# Side-chain recognition between a nanobody and a RelE/ParE family toxin

The target is a type II toxin-antitoxin system RelE/ParE family toxin from Pasteurellaceae.

Target sequence: MRIFKTKAFNKFAQKNHILDSELLEAVVRAEQGLIDTDLGGAIIKQRIAREGQGRSGGFRSFIFYRINENSYFVAGISKNARNNISAQELAALKKLAKAYAALTPQQIELQIQNRLFIEVLPEGKHE

Starting nanobody (VHH), numbered sequentially along the chain: DVQLVESGGGLVQPGGSLRLSCAASESVFDEDPTAWYRQGPGEQRELVAVIFDPAFAFYADSVKGRFTISRDNAKNMVYLLMSNLRPEDTAVYYCNRFFLDPWGQGTQVTVSS

Computed backbone of the complex, before any changes:
């Protein structure tokens, strides 16, 4: 499985000092069946745990989970943000997830080249 | 801090058109999902349209086919082109980056004969 941040989420992660290793851990939990909220339509809401913090998770993210063997961090939610997504907002995300499902591998590589998708890499790997 | 400012509202007759503008104090729209919401008198705020990155748009059923959201990254602007306006479109319109921004003052649209 390849894991990406959208450009928007990457800005959020950089602003909040969220590490790629912490994003990877959130997806590993989802792979183990530990999903905080399943919103349907390949969309999950998942807590991002900070390394070395026992109880302070801090952030949640909307993730397009397992779309054609890819997962995408698409929007961050701060600690003090509202936790509820409206039905209209969820419908918008579901329509976007369907559009992501229609992307070919070649179109995905174009998004990477244009820096619209940024790949999440294991800690200590530089590419 | 980023400041989002809505403009372009006004009084218009039914069937008329308006273009709303969302301006940011910094260059922030090129990738952030940006939405227009509206709130009528005594009503809850509702989503009208959202433009995602890449340039993918969603519209509420009540405005589909009449409203168009667009982004101009060179001008750092997001627009809402509203056509064939109806009295039920009367509301304060707000722009907001999805889950990122506080609400601004909005811009009043009044559709009245």
């Amino acid at each position: 499985m390849r894991i990406f941040k959208t450009k928007a989420f990457n800005k959020f992660a950089q602003k909040n000092h969220i590490l790629d290793s912490e994003l990877l851990e959130a997806v590993v939990r989802a792979e183990q069946g530990l999903i905080d909220t399943d919103l349907g339509g390949a969309i999950i809401k998942q807590r991002i745990a900070r390394e070395g913090q026992g109880r302070s998770g801090g952030f949640r993210s909307f993730i397009f989970y397992r779309i054609n063997e890819n997962s995408y961090f698409v929007a961050g939610i701060s600690k003090n943000a509202r936790n509820n997504i409206s039905a209209q907002e969820l419908a918008a995300l579901k329509k976007l997830a369907k559009a992501y499902a229609a992307l070919t591998p070649q179109q995905i590589e174009l998004q990477i080249q244009n820096r619209l998708f940024i790949e999440v890499l294991p800690e200590g790997k530089h590419e | 801090d980023v400041q989002l400012v809505e403009s372009g509202g006004g009084l218009v007759q039914p069937g008329g058109s308006l273009r709303l503008s969302c301006a940011a104090s910094e260059s922030v729209f090129d990738e952030d999902p940006t939405a227009w919401y509206r709130q009528g008198p005594g009503e809850q705020r509702e989503l009208v349209a959202v433009i995602f990155d890449p340039a993918f748009a969603f519209y509420a059923d009540s405005v589909k086919g009449r409203f168009t959201i667009s982004r101009d990254n060179a001008k750092n602007m997001v627009y809402l082109l509203m056509s064939n306006l109806r009295p039920e479109d009367t509301a304060v319109y707000y722009c907001n980056r999805f889950f990122l921004d506080p609400w601004g003052q909005g811009t009043q649209v009044t559709v009245s004969s």

All structures here are models, and every effect on binding is a computed estimate that no experiment has tested.

Step 1. The swap D30Q, in the binder's CDR1, gives a predicted loss. The aspartate forms a salt bridge with K7 on a target helix, whereas glutamine finds no lasting partner. A neutral amide seems a poor substitute for a negative charge beside this lysine, and the starting design stays.

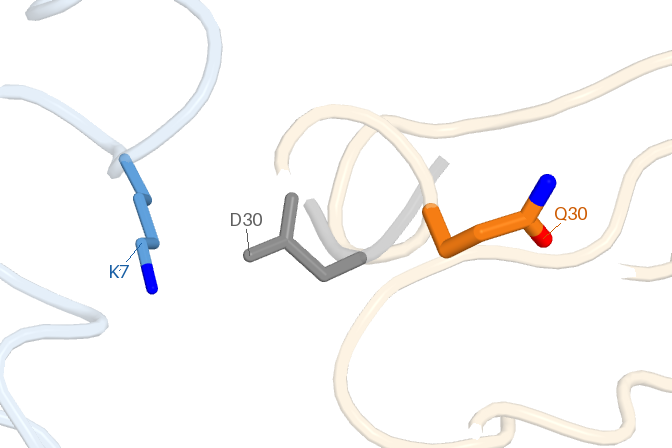
D30Q beside target K7, with the old side chain gray, the new one orange and the target blue. Only one of the repeated predictions is pictured each time, with dashes for its possible hydrogen bonds; the discussion ignores those that don't recur across predictions.

Step 2. P54N, in CDR2, ranks better and becomes the best design so far. Proline only grazes target Y100 and Q111, and asparagine is just as lightly engaged with L96 and Y100. Elsewhere, binder P33 settles against target A8, while binder F99 gains packing on target A75 and loses it on R82. Removing the proline may let the loop adjust, since the new side chain itself explains little.

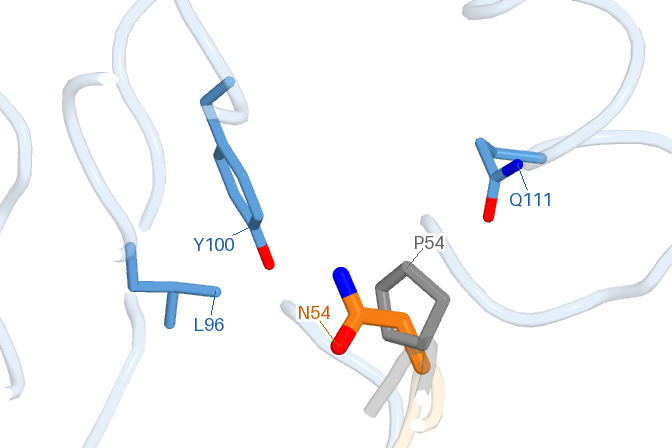
P54N with target L96, Y100 and Q111.

Step 3. In CDR3, F99W is computed to be unfavorable and is not kept. Phenylalanine lies against target F62, A75, I85, E89 and L93, with a backbone hydrogen bond to R82. Tryptophan retains the packing and extends it to R82, but the hydrogen bond disappears. The larger ring may fit only by displacing the backbone.

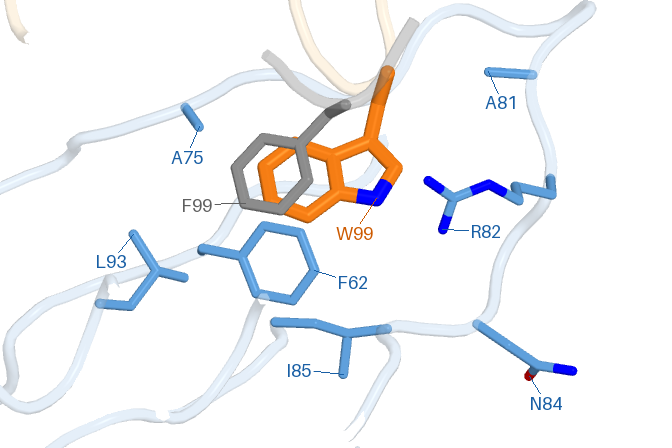
F99W among target F62, A75, R82, I85 and L93.

Step 4. The neighboring CDR3 swap F98L is inferior by the score to the best design so far. The phenyl ring rests on E89 and L93 of a target helix, while leucine merely brushes E89. Binder P33 also leaves target A8. Leucine is hydrophobic too, but apparently lacks the reach to cover this surface.

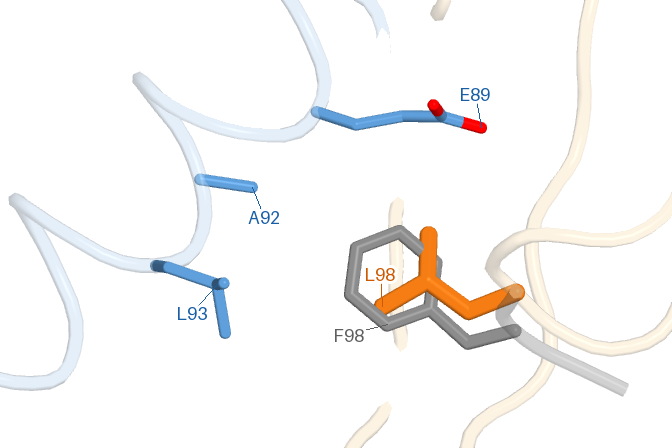
F98L facing target E89, A92 and L93.

Step 5. F58L, in CDR2, is predicted to destabilize the complex markedly. Phenylalanine covers target A91, A92 and K95, and leucine keeps only the latter two. Packing changes in both directions elsewhere: binder F98 gains target A92, for example, while binder F52 loses it. This wider rearrangement may matter more than the lost A91 contact.

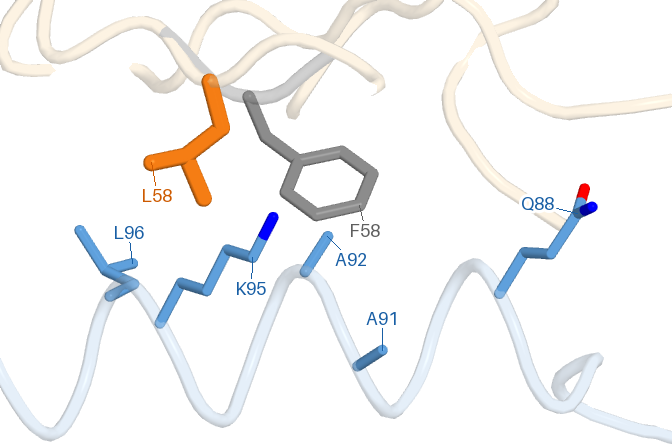
F58L against target A91, A92 and K95.

Step 6. A predicted loss follows from D53L in CDR2. Aspartate hydrogen-bonds to the backbone of target A8, and leucine replaces that bond with packing on K7. Binder F99 also loses target F62. A hydrocarbon side chain offers neither a hydrogen bond nor a charge to complement the nearby lysine, which plausibly accounts for the result.

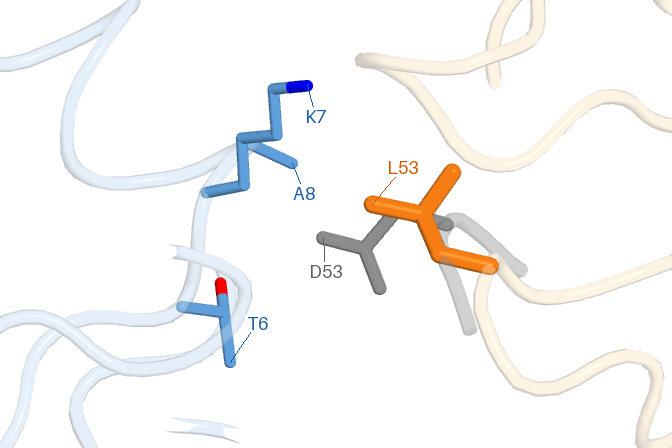
D53L near target T6, K7 and A8.

Step 7. D101F, in CDR3, ranks worse. The aspartate pairs with R82 in a target loop, but phenylalanine makes no persistent contact with the target. The swap gives up a salt bridge and gains no packing in return, so the aspartate remains.

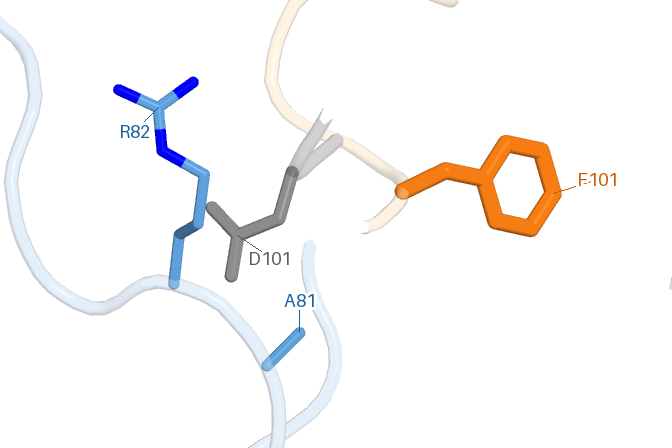
D101F near target A81 and R82.

Step 8. F99L is computed to be favorable, and joins P54N in the best design so far. Leucine gives up the ring's contacts with target A75 and L93, but holds F62, I85, E89 and the backbone hydrogen bond to R82. Binder F98 now also reaches target A92. Together with the tryptophan result, this suggests that an easy fit that preserves the backbone bond counts for more here than bulk.

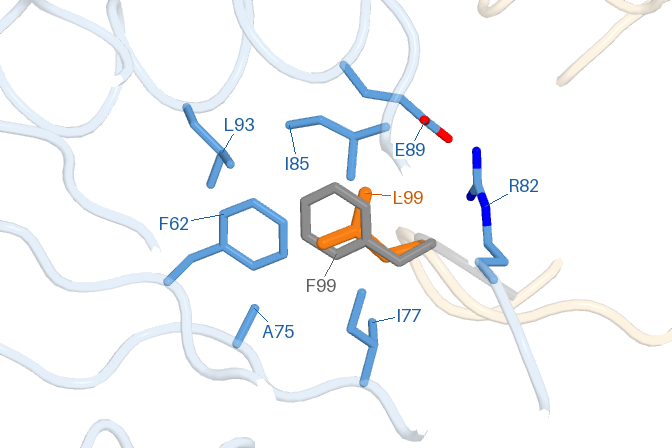
F99L among target F62, A75, R82, I85, E89 and L93.

Step 9. D53Y brings a large predicted loss. In the current model the aspartate sits in light contact with target T6, K7, A8 and L116, and tyrosine packs on L116. The CDR1 salt bridges also change: binder E31 switches from target K7 to K11, and binder D30 loses K11. Binder F52 slips off target A92 as well. The new packing apparently cannot offset the missing charge and these disturbances.

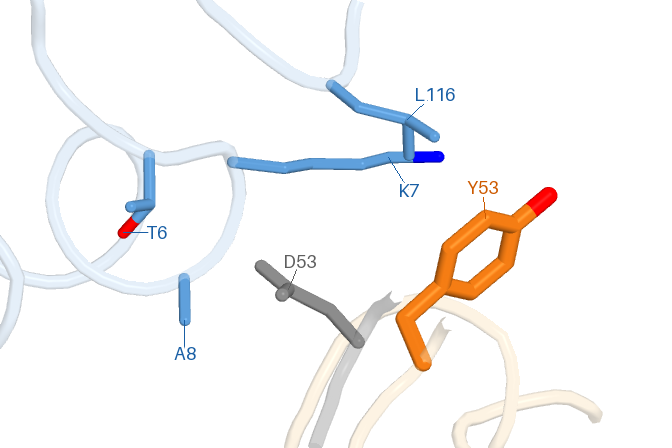
D53Y with target T6, K7, A8 and L116.

Step 10. F98L, now tried alongside L99, ranks far worse than the best design so far. Phenylalanine spans target E89, A92 and L93, whereas leucine only skims E89 and L93. The salt bridge from binder D30 to target K11 is also lost. The ring may matter even more once its neighbor is smaller.

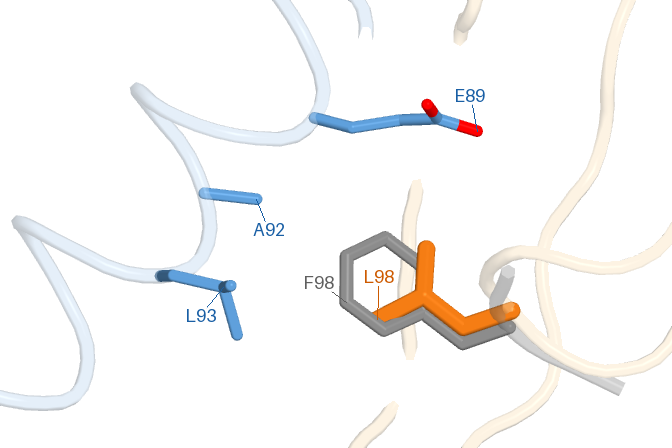
F98L beside target E89, A92 and L93.

Step 11. F58V leaves the ranking essentially unchanged and is not adopted. Valine keeps target A92 and K95 and gives up A91. Binder F98 loses target A92, but binder K64 is no longer close to the like charge of target K95. An aromatic ring thus appears dispensable at position 58. Leucine made the same direct contacts in an earlier background, so these do not explain why it fared so much worse.

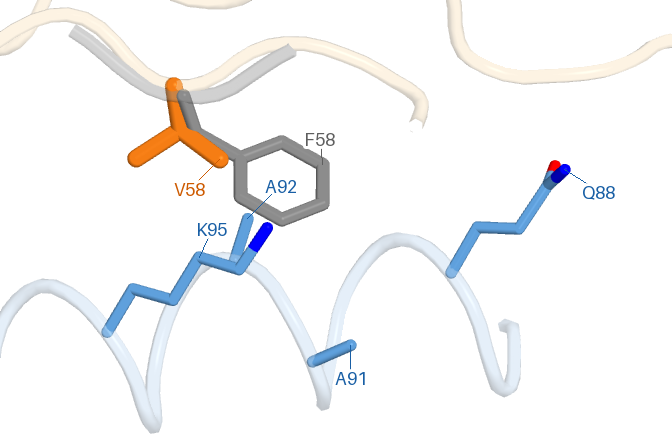
F58V against target A91, A92 and K95.

Step 12. The CDR2 swap F52V is computed to be strongly unfavorable. Phenylalanine bridges A92 and L96, a turn apart on the target helix, and valine reaches only L96. Binder D32 also loses its salt bridge to target K11, and binder L99 its backbone bond to target R82. These losses in the other loops suggest that the ring helps seat the whole binder.

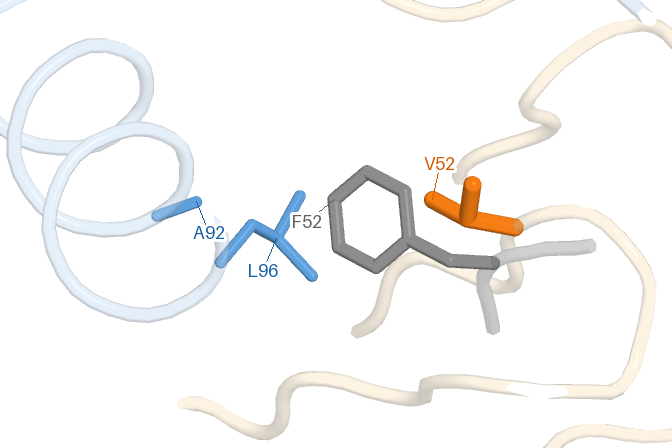
F52V facing target A92 and L96.

Step 13. D53N is far inferior by the score. Asparagine still grazes target K7 and L116, but no longer T6 or A8. Salt bridges from binder D30 to target K11 and from binder E31 to target K7 vanish, although E31 now packs on K7, and binder F98 loses target A92. Since asparagine nearly matches aspartate in size and shape, the negative charge is the likely difference.

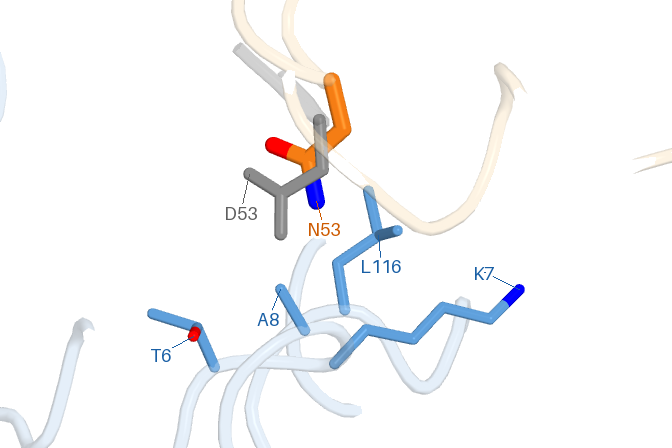
D53N with target T6, K7, A8 and L116.

Step 14. D53H is predicted to destabilize the complex. Histidine trades the aspartate's light contacts for packing on target Y100. Binder E31 gains packing on target K7, but binder D30, P33 and L99 lose target K11, A8 and F62, respectively. Like leucine, tyrosine and asparagine, histidine removes the acid from a lysine-rich region, and aspartate stays.

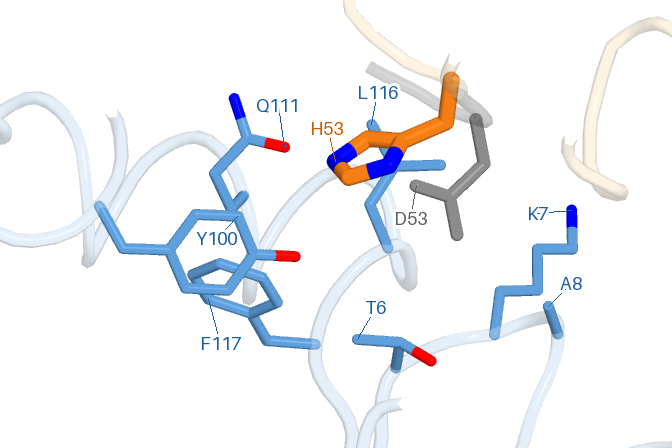
D53H near target K7, A8, Y100 and L116.

Step 15. Three swaps made together, E31D and P33N in CDR1 and F58V in CDR2, give a predicted gain and are all carried forward. E31 forms a salt bridge with target K7, whereas the shorter D31 packs on K7 and K11 and pairs with K11. N33 only brushes target A8 and V74, where proline packed on A8, and V58 again holds target A92 and K95 without A91. Binder D53 gains packing and a hydrogen bond to the backbone at target K7, and binder F52 adds target L93, while binder D30 loses K11 and F98 loses A92. Valine alone made no clear difference, which points toward the CDR1 pair or the combination, but no single swap can be credited.

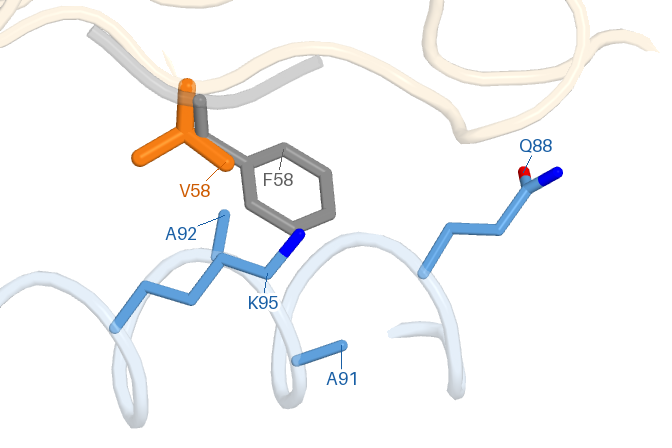
F58V, one of the three swaps, with target Q88, A91, A92 and K95.

Step 16. With F98H, the predicted loss is large. Phenylalanine packs on target E89 and L93, but histidine lies against A8 as the binder shifts its pose. Binder D31 gains a salt bridge to target K7, while binder D1, F56 and L99 lose target K15, K95 and F62, respectively. A smaller, more polar ring seems unable to hold the original position.

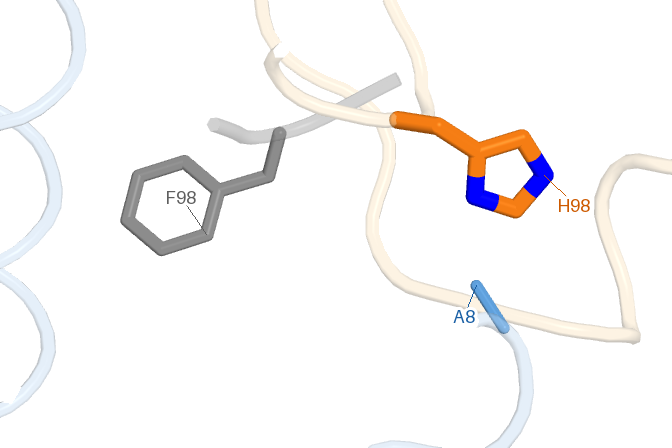
F98H near target A8, with the old binder laid onto the new pose.

Step 17. F98R ranks far worse, and phenylalanine is retained. Arginine abandons target E89 and L93 and ends up near the like charge of K15, with no salt bridge to E89. The pose moves again. Binder L100 meets target I77 and binder R97 moves away from target K15, but binder D1 loses its salt bridge to K15 and D53 its packing on K7. Lost hydrophobic cover and charge repulsion probably both contribute.

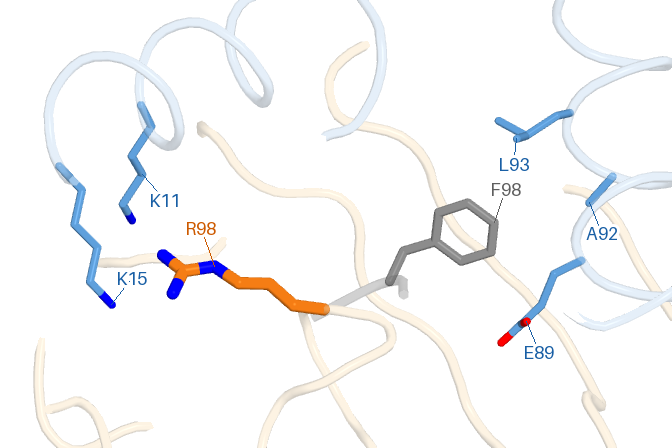
F98R with target K11, K15, E89, A92 and L93.

The best design overall comes from step 15. It carries E31D, P33N, P54N, F58V and F99L, ranks far better than the start, and has a confidently predicted interface.

Final sequence: DVQLVESGGGLVQPGGSLRLSCAASESVFDDDNTAWYRQGPGEQRELVAVIFDNAFAVYADSVKGRFTISRDNAKNMVYLLMSNLRPEDTAVYYCNRFLLDPWGQGTQVTVSS

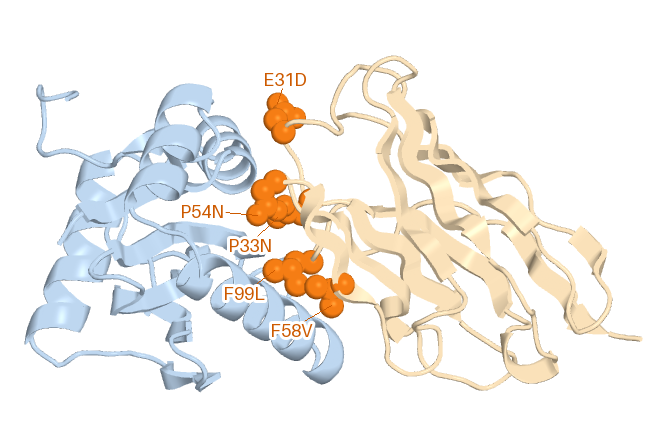
The final complex, with the target pale blue, the binder pale orange and the changed side chains as orange spheres.

The predictions favor a binder that brings acidic side chains to the target's lysines K7, K11 and K15. Binder D30, D31, D32 and D1 supply those salt bridges, and D53 hydrogen-bonds to the backbone of target K7 and A8. Every tested removal of an acid, at binder position 30, 53 or 101, is computed to be unfavorable.

On the target helix that bears A92, L93 and L96, the models favor phenylalanine at binder positions 52 and 98, while valine suffices at 58. Binder F56 also packs on this helix, and framework Y37, E46 and L47 hydrogen-bond to target E89 or Q88, though none of these is varied. Position 99 does best with leucine, which fits among target F62, I77 and I85 and keeps the backbone bond to R82, and position 54 does better with asparagine than proline. The predictions argue against neutralizing the tested acids, shrinking either key phenylalanine, placing a polar or positive residue at 98, and using tryptophan at 99 or leucine at 58.